The target is oxidized purine nucleoside triphosphate hydrolase.

Target sequence: MIEAVVVHIVQGNKILLHYKKRGHGAGKWNGLGGKIENGENPEECAKREAKEEMHADITNLKKIGIIKFYDVNNEDWTVYVFRAELLGEPEESEESIPKWFFLRDIPYENMWEDDKYWLPLVINNINFSAEFWFEGENMKKFKIEAWK

Starting nanobody, numbered sequentially along the chain: EVQLVESGGGLVQPGGSLRLSCAASGRTSSLSAMAWFRQAPGQEREFVAGISVNLGITLYADSVRGRFTNSRDNSKNTLYLQMNSLRAEDTAVYYCAAEKSSSIVLDSDSNEFDYWGQGTLVTVSS

The two are predicted to dock like this:
Amino acid sequence: MIEAVVVHIVQGNKILLHYKKRGHGAGKWNGLGGKIENGENPEECAKREAKEEMHADITNLKKIGIIKFYDVNNEDWTVYVFRAELLGEPEESEESIPKWFFLRDIPYENMWEDDKYWLPLVINNINFSAEFWFEGENMKKFKIEAWK
Amino acid sequence: EVQLVESGGGLVQPGGSLRLSCAASGRTSSLSAMAWFRQAPGQEREFVAGISVNLGITLYADSVRGRFTNSRDNSKNTLYLQMNSLRAEDTAVYYCAAEKSSSIVLDSDSNEFDYWGQGTLVTVSS
Repeated sequence: MIEAVVVHIVQGNKILLHYKKRGHGAGKWNGLGGKIENGENPEECAKREAKEEMHADITNLKKIGIIKFYDVNNEDWTVYVFRAELLGEPEESEESIPKWFFLRDIPYENMWEDDKYWLPLVINNINFSAEFWFEGENMKKFKIEAWK
Repeated sequence: EVQLVESGGGLVQPGGSLRLSCAASGRTSSLSAMAWFRQAPGQEREFVAGISVNLGITLYADSVRGRFTNSRDNSKNTLYLQMNSLRAEDTAVYYCAAEKSSSIVLDSDSNEFDYWGQGTLVTVSS
């Protein structure tokens, strides 16, 4: 079981996304985040990843969702999804390039396939729990529960 | 008891549009989710679009995103699927489905849905 976080910063009609230069998801746009390290909780991980990836702090973290990924050939993942506020300005790092997108212009075709199913819930500030079943890169099933 | 009745299917040329309707009747007040599924000959039934009844949030299969719009008229207990820019691969029998749950559910697994309509055929052919 791999545990990770993803953090989305939504301000007005824009969302901050990160183009991953290397590692998991290289070549895709994603939220801020990474794997949880020994001894840290999801919030601590989220704050550490913000400093590492964009050299900025985040505040007002809300755990808005949890996603479980099941894959026939790979280890399962649990991802804690946060909504947060940015303190200061994001900077490019060795890991990623930050960019603001208008909500209508979110580049879903250059993101993980599942994002289009749950990111709208984050944007609308709706709590959720989701499960996705993959076979390789192909999504086979999903189930999403949502509540205010 | 919930009954679902689809309508609006037909023959249309590629690039054309159709609007499907699903009228729900009976004890509809506890429905949590509704969805459209479709099944082409020789294929498994596949998820097309879903809607959470209480939140009005819709989600779409990748193959129809940007071309299809799912909406619901709560006053008429009717689910609509507006299908634009139709392609030959959209040819299928389209089914309306519904389920009851204590939570808001958007689900791609047809086995999770309690109520089904009889289906309406959409044929996209020149």

All structures, gains, losses and neutral effects described here are computed estimates, not measurements.

Quick pass on I57Y in the binder's CDR2: it is predicted to be roughly binding-neutral. Isoleucine rests against the target's L121 and I126. Tyrosine keeps L121, trades I126 for P120 and hydrogen-bonds to the backbone of the target's Y117. The gains and the loss may cancel, and the starting design stays.

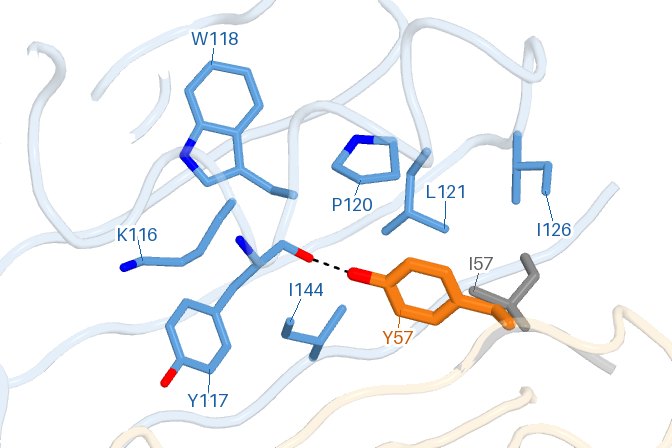
I57Y near the target's Y117, P120, L121 and I126, with the old side chain gray, the new one orange and target residues blue. Each close-up shows one of several predicted models, with close polar atoms joined by dashes; the text follows the consensus of the predictions, so the two can differ.

With I104P, S108V and D109R applied in CDR3, predicted binding is greatly reduced. The original I104 and S108 make backbone hydrogen bonds with the target's A146 and F142, while D109 forms a salt bridge with its K141. The mutant cannot be placed reliably. Proline lacks a backbone NH and arginine reverses the charge facing K141, so either could be responsible.

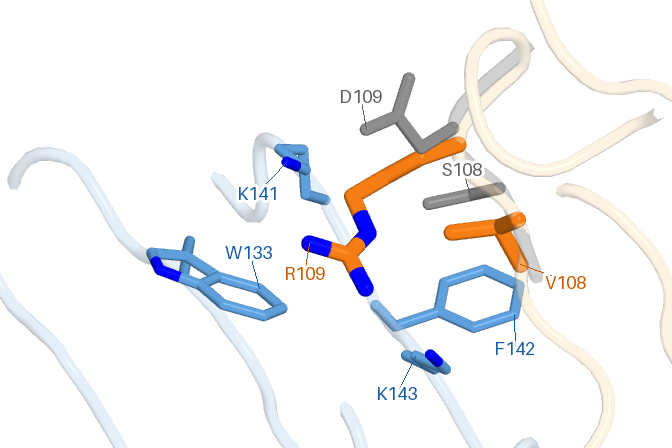
S108V and D109R, laid onto the earlier design's pose, near the target's K141, F142 and K143.

The L59F, I104Y, V105R and L106W mutant's computed affinity decreases. Before these swaps, L59 in CDR2 leans on the target's Y117, I104 and L106 pair with the backbone of its A146 and I144, and V105 only grazes the target. The new binding geometry is uncertain. So much added bulk may hold CDR3 away from the target's strand, but no single swap can be blamed.

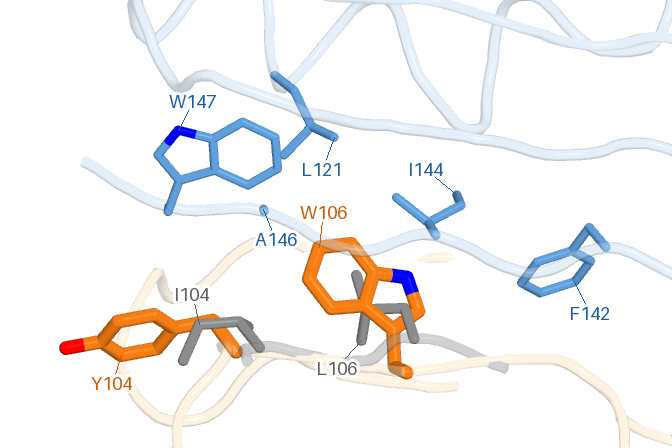
L106W and I104Y near the target's F142, I144 and A146.

If S103G is made in CDR3, the binder is expected to bind about equally well. Serine only brushes the target's E145, and glycine only brushes its A146, so there seems to be little to lose in this pose. The serine stays.

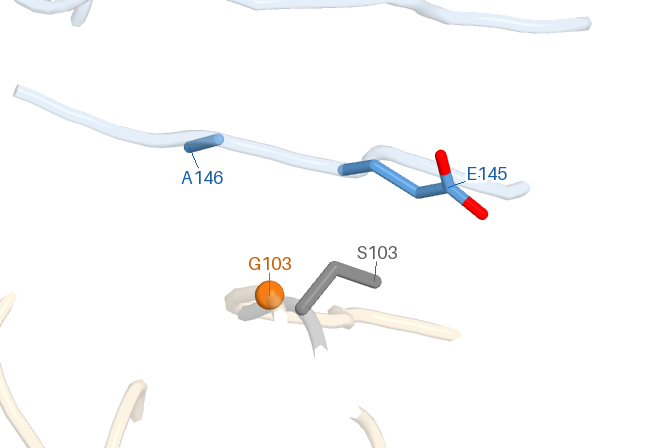
S103G beside the target's E145 and A146.

Quick pass on I57W, I104V, V105L and S108F: together they are predicted to hurt binding badly. No dependable pose emerges to compare with the old one, in which I57 meets the target's L121 and I126, and I104 and S108 bond to its strand. Phenylalanine may be too large where serine tucks against the target's F142, though the other swaps could also contribute.

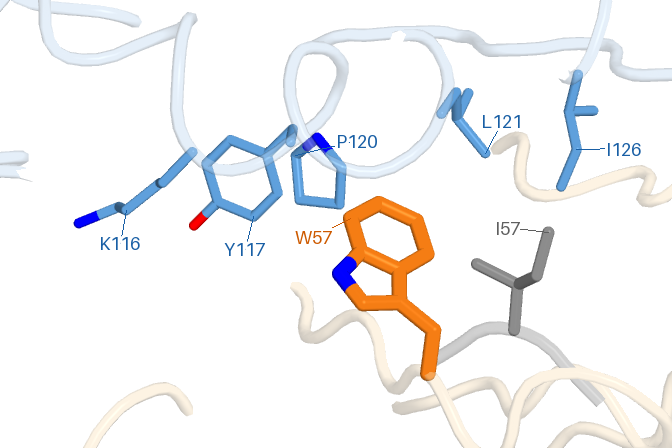
I57W near the target's Y117, P120, L121 and I126.

With I57Y, I104V, V105I and L106I applied, predicted binding is greatly enhanced, and this becomes the best design so far. Y57 again reaches the target's Y117 backbone, P120 and L121. In CDR3, V104 leaves the target's A146 for K143 and E145. Position 105, previously marginal, now bonds to the backbone of the target's I144 and lies against I144 and A146. I106 keeps its backbone bond to I144 and adds side-chain contact with that residue and F142.

Elsewhere, the binder's L59 gains the target's F142, and framework residues D62 and R65 hydrogen-bond to its Y117, while L55 and Y60 lose contacts. Beta-branched side chains favor an extended backbone, which plausibly helps CDR3 pair with the target's strand. Since I57Y alone is neutral, the gain appears to need the CDR3 swaps, separately or in concert with it.

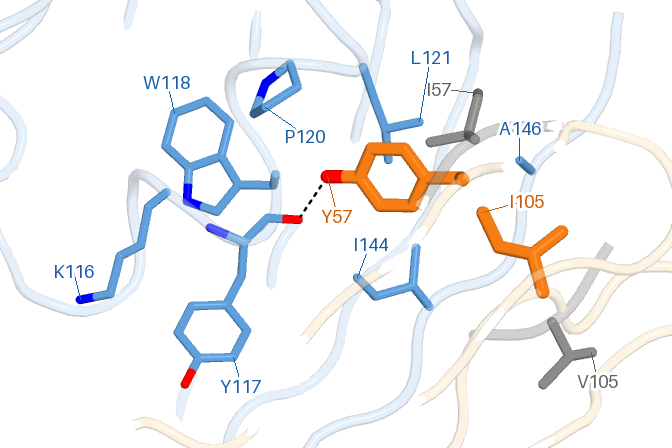
I57Y and V105I near the target's Y117, P120, L121, I144 and A146.

The E99R, S103T and S110A mutant's modelled affinity increases, and all three CDR3 swaps carry forward. Positions 99 and 110 make no lasting target contact before or after. T103 does what serine now does, hydrogen-bonding to and resting against the target's E145 while pairing with the A146 backbone. The contacts do not explain the gain, which could reflect loop shape or overall charge.

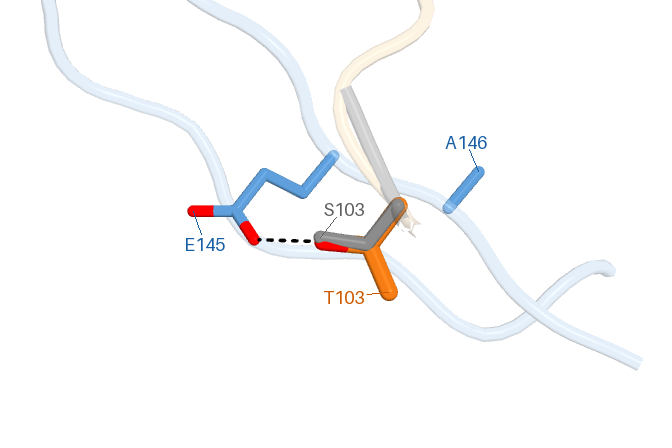
S103T beside the target's E145 and A146.

If I105F, D107S, S108G and D109G are made, the binder is expected to bind much worse. In the best design so far, these positions meet the target's I144 and A146, K143, F142 and K141, respectively. The mutant has no trustworthy placement. Adjacent glycines could loosen the loop, the salt bridge to K141 is no longer possible, and phenylalanine adds bulk, but these effects cannot be separated.

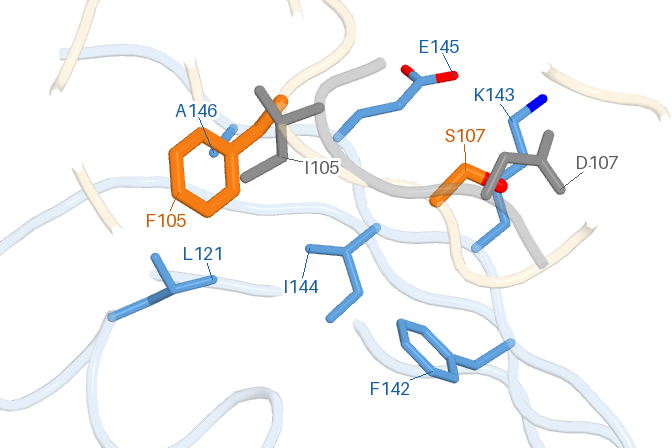
I105F and D107S near the target's F142, K143, I144 and A146.

Quick pass on Y57G: it is predicted to hurt binding severely. Tyrosine bonds to the target's Y117 backbone and covers P120 and L121, whereas glycine holds no steady contact. Because isoleucine and tyrosine perform similarly in the starting design, the likely need here is a substantial side chain covering the hydrophobic patch, more than the hydroxyl itself.

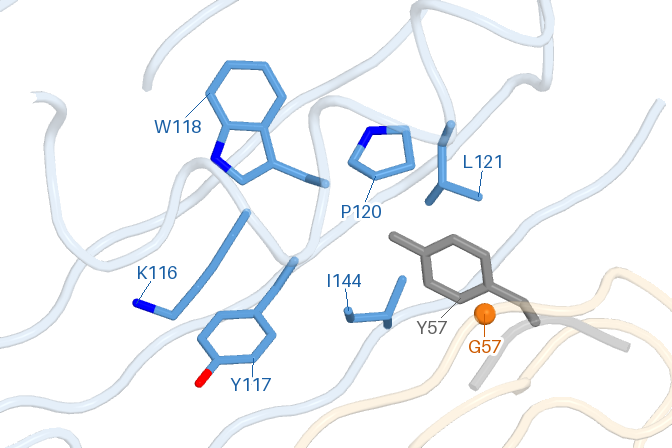
Y57G near the target's Y117, P120 and L121.

With Y57R, I105T and D107P applied, predicted binding is sharply reduced. The mutant's pose is too uncertain to assign contacts. Arginine puts a charge where tyrosine covers the target's P120 and L121, threonine adds polarity where isoleucine meets its I144 and A146, and proline constrains the backbone beside its K143. Any of these could matter.

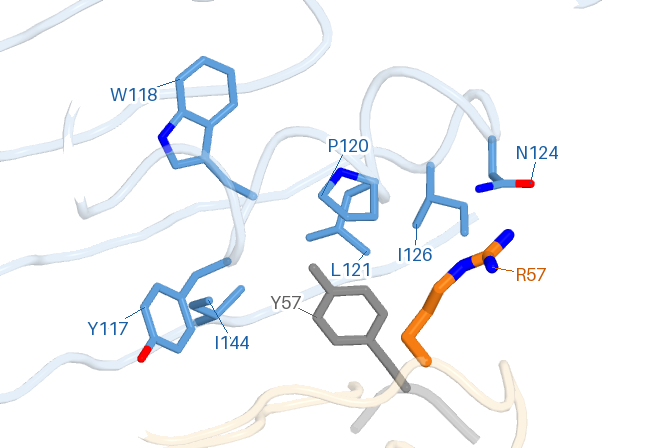
Y57R near the target's Y117, P120, L121 and I126.

The V104T mutant's computed affinity decreases. Valine lies against the target's K143 and E145, while threonine instead takes over the backbone bond to A146 from the binder's T103. The binder's I105 loses its packing against the target's I144, and Y57 loses its hydrogen bond, although L55 gains contact with A146. The two side chains are alike in shape, so the cost may come from this shift in strand pairing.

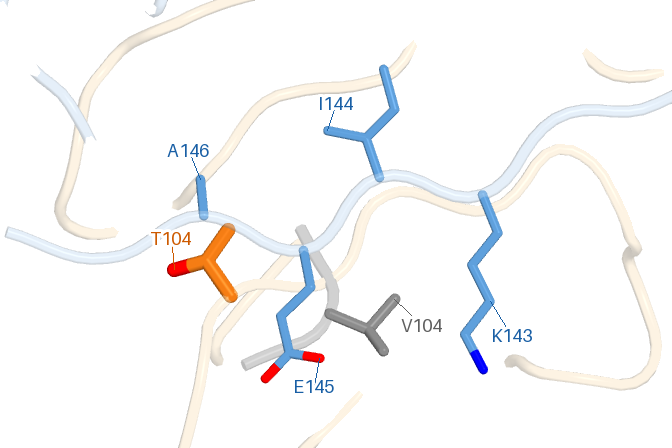
V104T near the target's K143, I144, E145 and A146.

If T103I is made, the binder is expected to bind far worse. Isoleucine still touches the target's E145 and pairs with the A146 backbone, but it has no hydroxyl to hydrogen-bond to E145. The binder's D109 also loses its packing against the target's K141. That polar bond probably matters now that position 103 sits against the glutamate, unlike in the starting design, where the position is barely engaged and tolerates glycine.

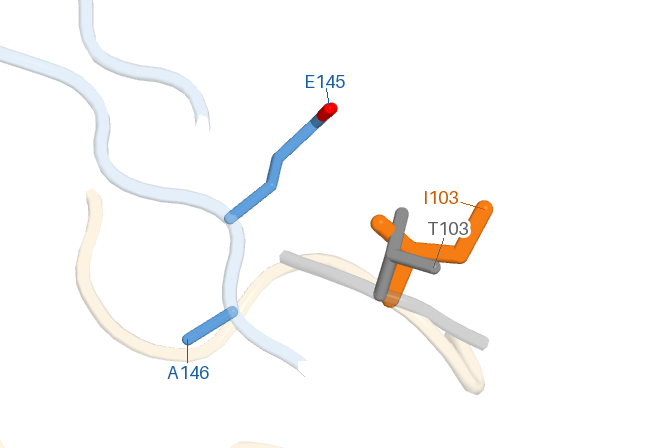
T103I beside the target's E145 and A146.

Quick pass on D107S: it is predicted to help binding, and it joins the best design so far. Aspartate simply rests against the target's K143. Serine keeps that contact and adds a hydrogen bond to the F142 backbone, perhaps because its hydroxyl can donate a bond where a carboxylate cannot. The binder's L55 gains the target's I126 and A146, Y57 gains I144, and R65 moves away from the like-charged K116. Along CDR3, the backbone bond to A146 passes from T103 to V104, which leaves K143. This swap also appears in the much poorer mutant with I105F, S108G and D109G, so a group's result can hide a useful member.

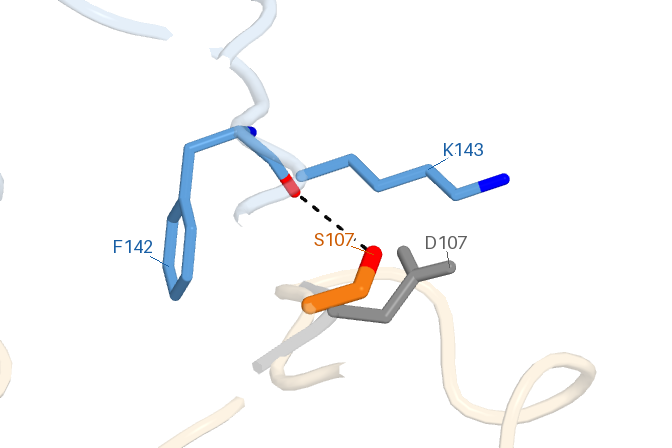
D107S beside the target's F142 and K143.

With V104T applied to this updated design, predicted binding is about maintained, and valine stays. Both residues rest on the target's A146 and pair with its backbone. The binder's I106 gains contact with the target's F142, while D62 loses its salt bridge to K116. Here threonine preserves the existing strand pairing, which may be why it avoids its earlier cost.

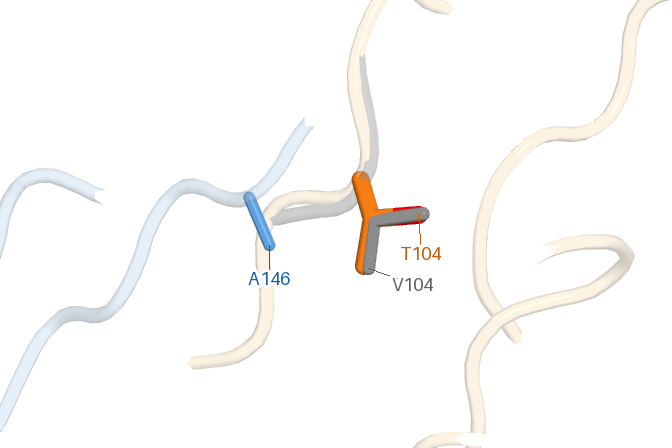
V104T beside the target's A146.

The I105V mutant's modelled affinity is essentially maintained. Position 105 now faces the target's K143 and E145, and both side chains touch them. The extra carbon of isoleucine seems to add little, and the design remains unchanged.

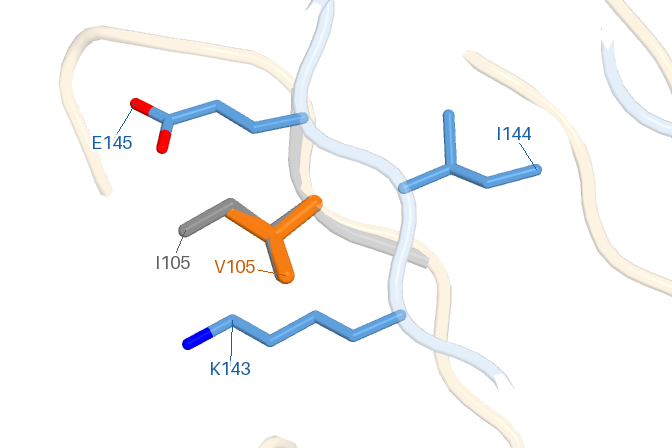
I105V near the target's K143, I144 and E145.

The best design overall carries I57Y, E99R, S103T, I104V, V105I, L106I, D107S and S110A. It has a confidently modelled interface and is predicted to bind far better than the start.

Final sequence: EVQLVESGGGLVQPGGSLRLSCAASGRTSSLSAMAWFRQAPGQEREFVAGISVNLGYTLYADSVRGRFTNSRDNSKNTLYLQMNSLRAEDTAVYYCAARKSSTVIISSDANEFDYWGQGTLVTVSS

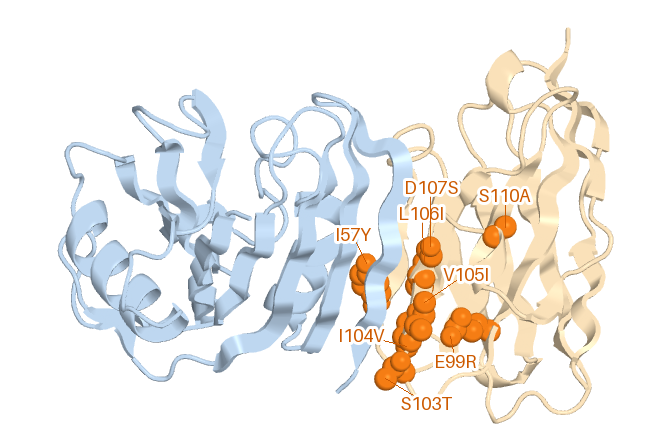
The final complex, with the target pale blue, the binder pale orange and side chains that differ from the start as orange spheres.

The predictions favor a binder that lays CDR3 along the target's strand from F142 to A146, with backbone bonds from binder positions 104, 106 and 108. Valine and isoleucine suit 104 to 106, although threonine at 104 depends on context. Small hydroxyl-bearing residues suit the flanks: threonine at 103 for the target's E145, and serine at 107 and 108 for its F142 backbone. In the final model, the binder's E112 supplies a salt bridge to the target's K143.

The other anchor is hydrophobic. The binder's Y57 covers the target's L121 and I144 and bonds to its Y117 backbone, supported by L55 against I126, L59 against Y117, and L59 and F47 against F142. The framework's D62 pairs with the target's K116.

The clearest things to avoid, judging by single-swap predictions, are removing the side chain at 57 and putting isoleucine at 103 once it faces E145. Proline, consecutive glycines and large aromatics within 104 to 109 also appear only in poorer mutants, but always alongside other swaps, so that caution is less certain.